Biochemist: The target is a DUF1080 domain-containing protein from a Bacteroidota bacterium: MFSRKLKTLKYLYIAVAALLLACASEEQPVEITLFNGEDLSGWHLYNEEKTPSIWSVEDGLLTCDPSNDGAFGDLVTDLTYEGDYIFQCSWRVDSAGNSGIFFHVLETQSLAAPWMSGVEYQILDHSDTTNHNYGDPTRMSGALYGFQELPDSLIYHQGDWNRTEVHMKGGVITYFLNGVQTAQMDLNGEPWKAAVAASRFQEYDAFGKPRNGRIGLQAWKGRVQFKDITLRR

The starting binder is a nanobody: DVQLVESGGGVVQPGGSLRLSCVASGYTGTFDEMGWYRQAPGKEREKVAHILIRGGAGYADSAKGRFTISRDESKNTVYLQMNSLRPEDTAAYYCRAMDFDGDLSYWGQGTLVTVSS

The predicted pose of the binder on its target:
Amino acid sequence: MFSRKLKTLKYLYIAVAALLLACASEEQPVEITLFNGEDLSGWHLYNEEKTPSIWSVEDGLLTCDPSNDGAFGDLVTDLTYEGDYIFQCSWRVDSAGNSGIFFHVLETQSLAAPWMSGVEYQILDHSDTTNHNYGDPTRMSGALYGFQELPDSLIYHQGDWNRTEVHMKGGVITYFLNGVQTAQMDLNGEPWKAAVAASRFQEYDAFGKPRNGRIGLQAWKGRVQFKDITLRR
Amino acid sequence: DVQLVESGGGVVQPGGSLRLSCVASGYTGTFDEMGWYRQAPGKEREKVAHILIRGGAGYADSAKGRFTISRDESKNTVYLQMNSLRPEDTAAYYCRAMDFDGDLSYWGQGTLVTVSS
């Protein structure tokens, strides 16, 4: 008699635990690792078939070094991403380093580079006073490149790891650098469309339009490293 | 001070080929992008092709498979190889050069291309 009651309670406990786990798993955010820490799987050069390139993995770090042998180009995800997400990565620039992160990238032969379609999160070495972007608050690290002034409260880690977070929600893109909001723009809004029409990007019909697009990493100047690259839905 | 000079335009029969050249002078750096634009009579100027100093090239749909943009080792000269020319390619062709760091843009004087039967 006692043994049957104990077995019945045991099955009820197992069933309740299974139900709670199912409910908990349905409510958990989905996190996708975009960089595996070992190779370039999931990435390719923009508009190129796979070739040896200036991108490599060094000690678990996704590394762009323009002085390396191989094809020069921007690195883009193999998959495209649509709708709402949170992108995160850590990056570090060497002296005179210049890079960026692109969102809503259209890969097409009529556009030579990701920046002709995707909006840029700027990455820059702030110690390089010879760079033309230096001192322009719309073109330093964390900026929506060329469109919005950075806040006075900017936190930048010179010569060390910086943390980027980008929220895509309902066509509104929001940039963070080291936990501080650095830009926000409704990419479907009239203020954005007017800003693009007044910029050098006006000749690129695909520029700054939300889409099922790739995420890109810019090759420009100097050595840049990335790690902990994730997308959360 | 900065000048872009196009050359290589002319008259050619349909199916023919031309090679345009554009030489930049009076600029102490290198340009991040160089490109070719064209304007046919009564039409708006349109981009035909562009090439990045670091990266690839892009082509208008009307140019794909027939035209090839390239640049020399000095990176201040750009070429447009135009094959299988058609009467619709008749236009003034303009070179453009851009320095993104300085937000600077320069245009050439143009060279005429006529494709006539």

Numbering runs sequentially along each chain, with no antibody scheme. How does the nanobody sit?

Structural biologist: All the structures and binding effects here are computed, not measured. The site is mostly loops. The binder's CDR2 lies along target Gln109, Ala112, Ala113, Met116 and Phe72, while CDR3 reaches Trp115, His132, Arg200 and Trp220. Binder Tyr37, Lys47 and Arg96 converge on target Glu203.

Biochemist: Each step modifies the parent sequence, meaning the best design so far. Take Gly55→Tyr + Asp103→Trp. Gly55 in CDR2 grazes target Phe72, and Asp103 in CDR3 forms salt bridges with target Arg139 and Arg200. Does the binder stick better?

Structural biologist: No, predicted binding is worse, and no reliable pose emerges. Lost charge pairing or added bulk could be responsible.

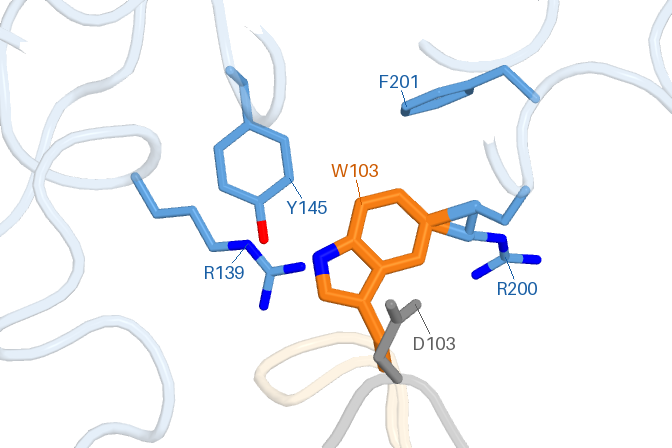
Asp103→Trp near target Arg139, Tyr145, Arg200 and Phe201, with the old side chain gray, the new one orange and target residues blue. Dashes in these pictures mark polar contacts in a single prediction; only those that persist from model to model count as bonds in the text.

Biochemist: How would you classify Gly55→Val alone, at that same glancing contact with Phe72?

Structural biologist: As strongly affinity-reducing in the prediction, again without a trustworthy pose. Both replacements fit the idea that this position needs glycine's small size or backbone freedom.

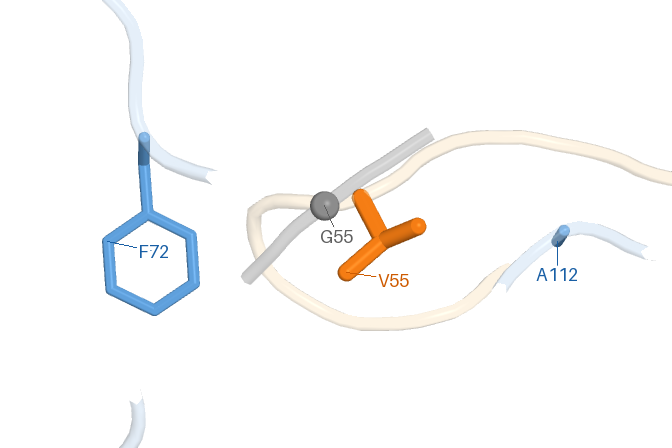
Gly55→Val near target Phe72 and Ala112.

Biochemist: Now Arg54→Pro + Asp101→Ser. Arg54 in CDR2 rests on target Phe72 and hydrogen-bonds to the Trp220 backbone. Asp101 in CDR3 touches target His132, bonds to it through its backbone, and pairs with Lys221. Do the changes raise binding?

Structural biologist: They do in the model, giving a new parent sequence. Pro54 lies against Phe72 and Trp220, Ser101 stays against His132, and binder Leu52 gains contact with target Met116. Better packing may outweigh the lost polar bonds, though neither change can take the credit yet.

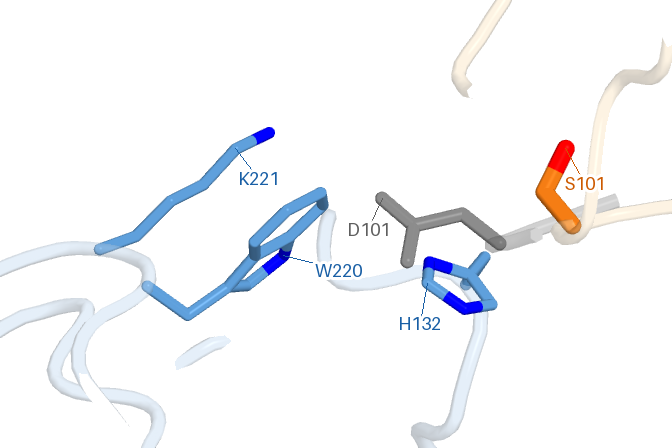
Asp101→Ser near target His132, Trp220 and Lys221.

Biochemist: Gly56 in CDR2 only brushes target Ala112. How would Gly56→Lys affect engagement?

Structural biologist: Predicted engagement is about unchanged, so Gly56 stays. The lysine forms a salt bridge with target Glu48 and a hydrogen bond to the Phe72 backbone. However, binder Glu33 now sits near target Glu203, and repulsion may cancel the gain.

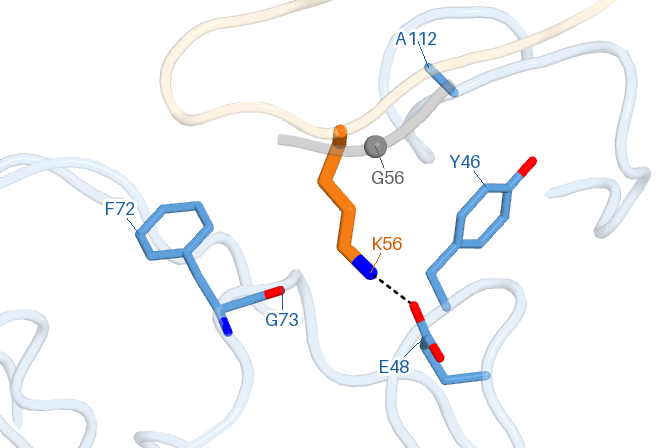
Gly56→Lys near target Tyr46, Glu48, Phe72, Gly73 and Ala112.

Biochemist: With Pro54 against Phe72 and Trp220, and CDR3's Met98 just reaching target Glu203, is Pro54→Arg + Met98→Gln better, worse or the same?

Structural biologist: About the same by prediction, so neither is kept. Arg54 touches both rings and regains its bond to the Trp220 backbone, while Gln98 only skims target Glu203 and Tyr204. Binder Glu33 again approaches Glu203, perhaps offsetting any benefit.

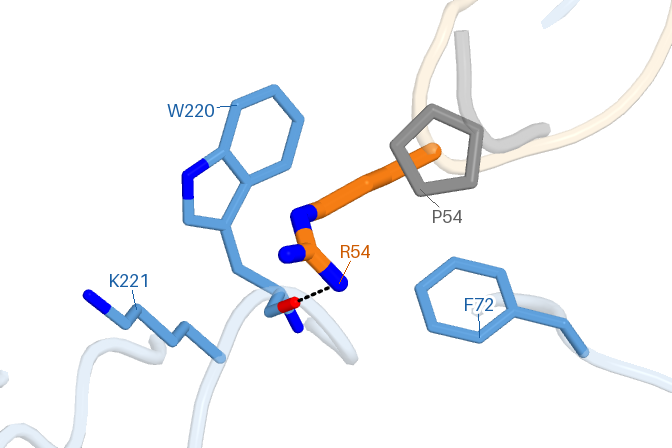
Pro54→Arg near target Phe72, Trp220 and Lys221.

Biochemist: Pro54→Tyr + Ser101→Ile replaces that proline and the serine beside target His132. Does it retain less affinity than the parent sequence?

Structural biologist: Yes, it is predicted to retain less. Tyr54 keeps both ring contacts and hydrogen-bonds to target Asp74, Ile101 still meets His132, and binder Ile53 gains contact with Trp220. These contacts don't explain the drop.

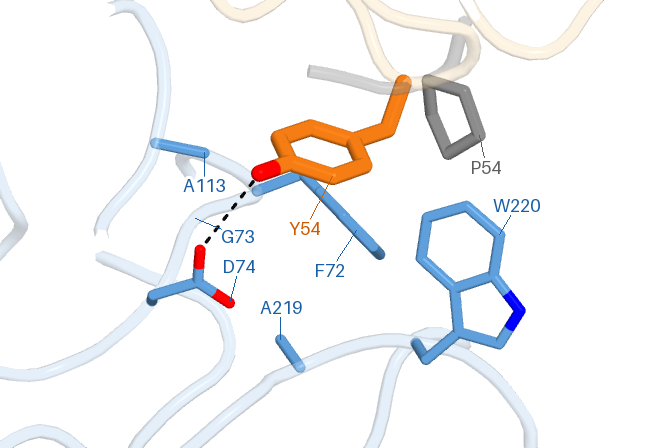
Pro54→Tyr near target Phe72, Gly73, Asp74, Ala113, Ala219 and Trp220.

Biochemist: Next is Ala57→Trp + Asp103→Phe. Ala57 in CDR2 lightly touches target Gln109 and Ala112, and Asp103 pairs with Arg139. Does this stick better?

Structural biologist: No, computed binding is far worse, with no dependable pose. Both designs with an aromatic at 103 lose ground, but each also adds bulk to CDR2, so the cause stays uncertain.

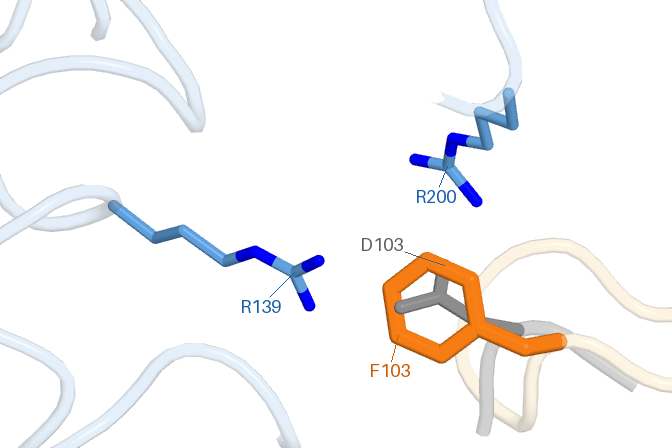
Asp103→Phe near target Arg139 and Arg200.

Biochemist: Where would you class Ser101→Asp alone, which restores the original residue beside target His132?

Structural biologist: It is predicted to be affinity-reducing. Asp101 touches and hydrogen-bonds to His132, but shows no salt bridge with Lys221. Possibly that bond doesn't repay the cost of stripping water from a carboxylate. This suggests serine contributed to the earlier gain.

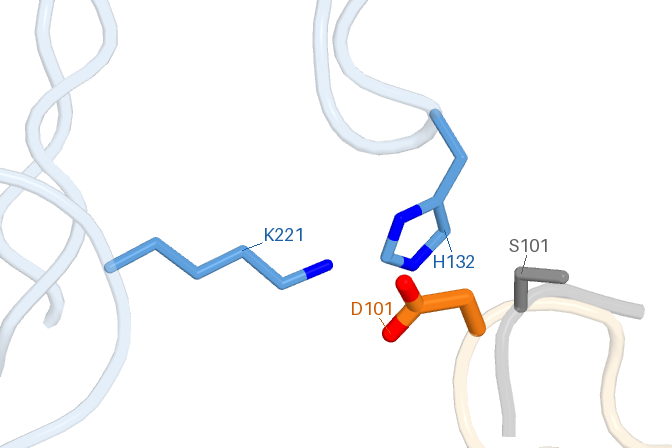
Ser101→Asp near target His132 and Lys221.

Biochemist: Glu33 in CDR1 hydrogen-bonds to target Tyr204, and Pro54 still lies on Phe72 and Trp220. Tell me whether Glu33→Met + Pro54→Arg raises binding.

Structural biologist: It does, by prediction, and both enter the parent sequence. Met33 lightly touches target Met116 and Tyr204. Arg54 contacts Phe72 and bonds to the Trp220 backbone, while binder Leu52 loses Met116. Removing an acid near Glu203 plausibly helps, although Met33 is never tested alone.

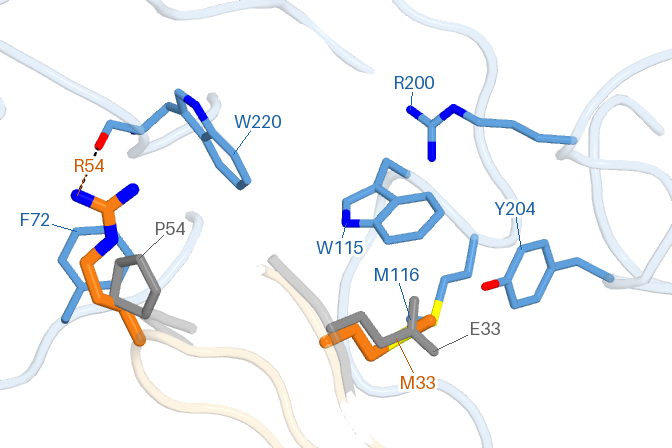
Pro54→Arg and Glu33→Met near target Phe72, Trp115, Met116, Arg200, Tyr204 and Trp220.

Biochemist: Gly56 still barely reaches target Ala112. What does Gly56→Lys do to engagement in this parent sequence?

Structural biologist: It strengthens modelled engagement and is carried forward. Lys56 pairs with target Glu48 and hydrogen-bonds to the Tyr46 backbone, although binder Asp103 loses its bridge to Arg139. The same change was neutral before, so its value apparently depends on having Met33, Arg54 or both.

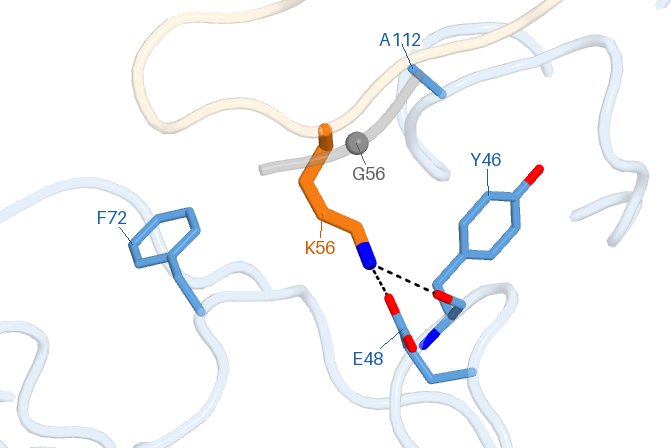
Gly56→Lys near target Tyr46, Glu48, Phe72 and Ala112.

Biochemist: Tyr59 in CDR2 makes a backbone-to-backbone hydrogen bond with target Gln109. How does Tyr59→Ile compare with the parent sequence?

Structural biologist: It is predicted to be better, and is kept. The bond survives, and binder Phe100 gains a backbone hydrogen bond to target Arg200. Isoleucine favors an extended backbone and may steady this stretch, but the local contacts don't show why it helps.

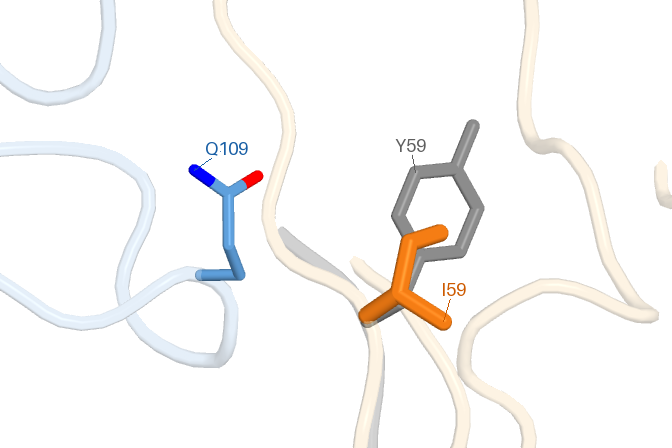
Tyr59→Ile near target Gln109.

Biochemist: Arg54 rests on Phe72 and bonds to the Trp220 backbone. Does Arg54→Ala leave less affinity?

Structural biologist: Yes, less is predicted. Ala54 still touches Phe72 but not Trp220. Binder His50 gains packing against Ala112, while Phe100 loses its bond to Arg200. Reaching Trp220 probably matters, as arginine and proline both do, though the tyrosine variant suggests that is no guarantee.

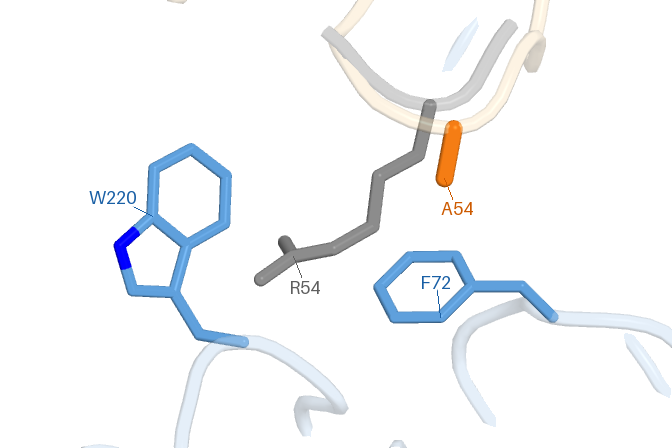
Arg54→Ala near target Phe72 and Trp220.

Biochemist: Consider Lys56→Phe + Ser101→Asp. Lys56 holds target Glu48 and the Tyr46 backbone, and Ser101 touches His132. Does the binder stick better?

Structural biologist: No, expected binding is far worse. Phe56 lies against target Phe72 and Gly73, Asp101 hydrogen-bonds to His132, and binder Lys47 loses its salt bridge with Glu203. The changes probably compound, since one removes a useful lysine and the other was already unfavorable alone.

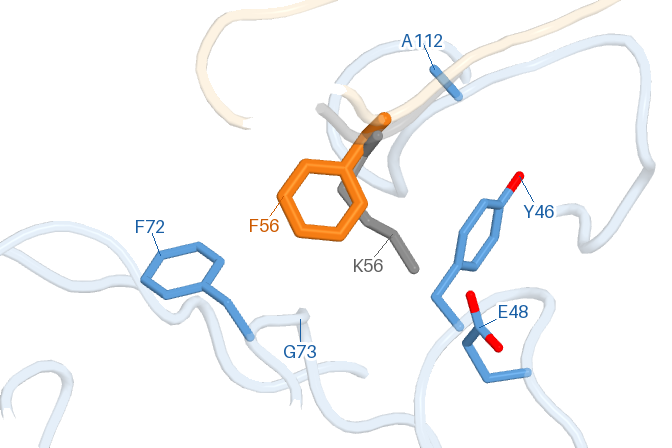
Lys56→Phe near target Tyr46, Glu48, Phe72, Gly73 and Ala112.

Biochemist: In CDR2, His50 bonds to the target's Ala112 backbone and touches Met116, while Ile53 leans on Trp220. How would you classify His50→Tyr + Ile53→Val?

Structural biologist: Affinity-reducing, in the model. Tyr50 bonds to the Ser110 and Ala112 backbones and contacts Ala112 and Met116, and binder Met33 reaches target Trp115. Val53, however, has no steady contact. Losing Trp220 may outweigh the additions, but the two effects aren't separated.

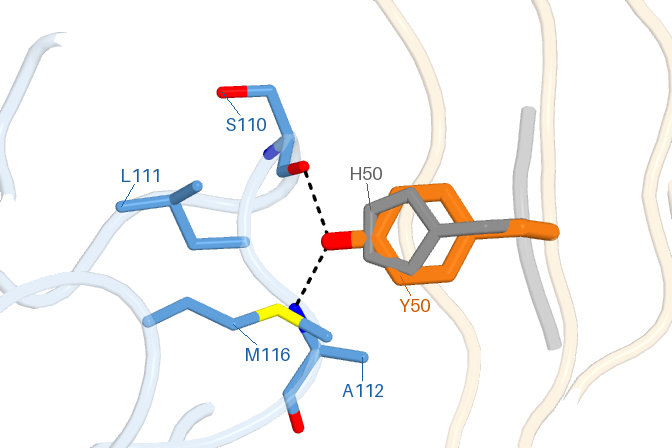
His50→Tyr near target Ser110, Leu111, Ala112 and Met116.

Biochemist: Which design is best overall?

Structural biologist: The one carrying Glu33→Met + Gly56→Lys + Tyr59→Ile + Asp101→Ser, with Arg54 restored. It is predicted to bind far better than the start, and its modelled interface is confident.

Its sequence is: DVQLVESGGGVVQPGGSLRLSCVASGYTGTFDMMGWYRQAPGKEREKVAHILIRGKAGIADSAKGRFTISRDESKNTVYLQMNSLRPEDTAAYYCRAMDFSGDLSYWGQGTLVTVSS

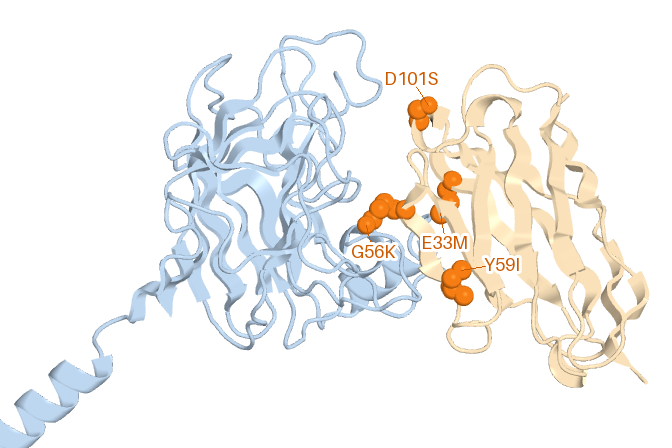
The whole final complex, with the target pale blue, the binder pale orange and side chains that differ from the start as orange spheres.

Biochemist: So what does this target want from a binder?

Structural biologist: The predictions favor positive or hydrogen-bonding partners for its acids: binder Lys56 for Glu48, and Tyr37, Lys47 and Arg96 for Glu203. Its hydrophobic surface is covered by binder His50 and Leu52 at Ala112 and Met116, Ile53 and Arg54 at Trp220 and Phe72, and Phe100 at Trp115 and Arg200. Several of those are never varied, so their support is structural only. The models also prefer isoleucine to tyrosine at 59, where the backbone holds target Gln109, and small, neutral serine at 101 beside His132.

They disfavor replacing Gly55, cutting Arg54 back to alanine and putting aspartate at 101. On weaker evidence from paired changes, they also disfavor an acid at 33, a shorter side chain at 53 and aromatics at 56, 57 or 103.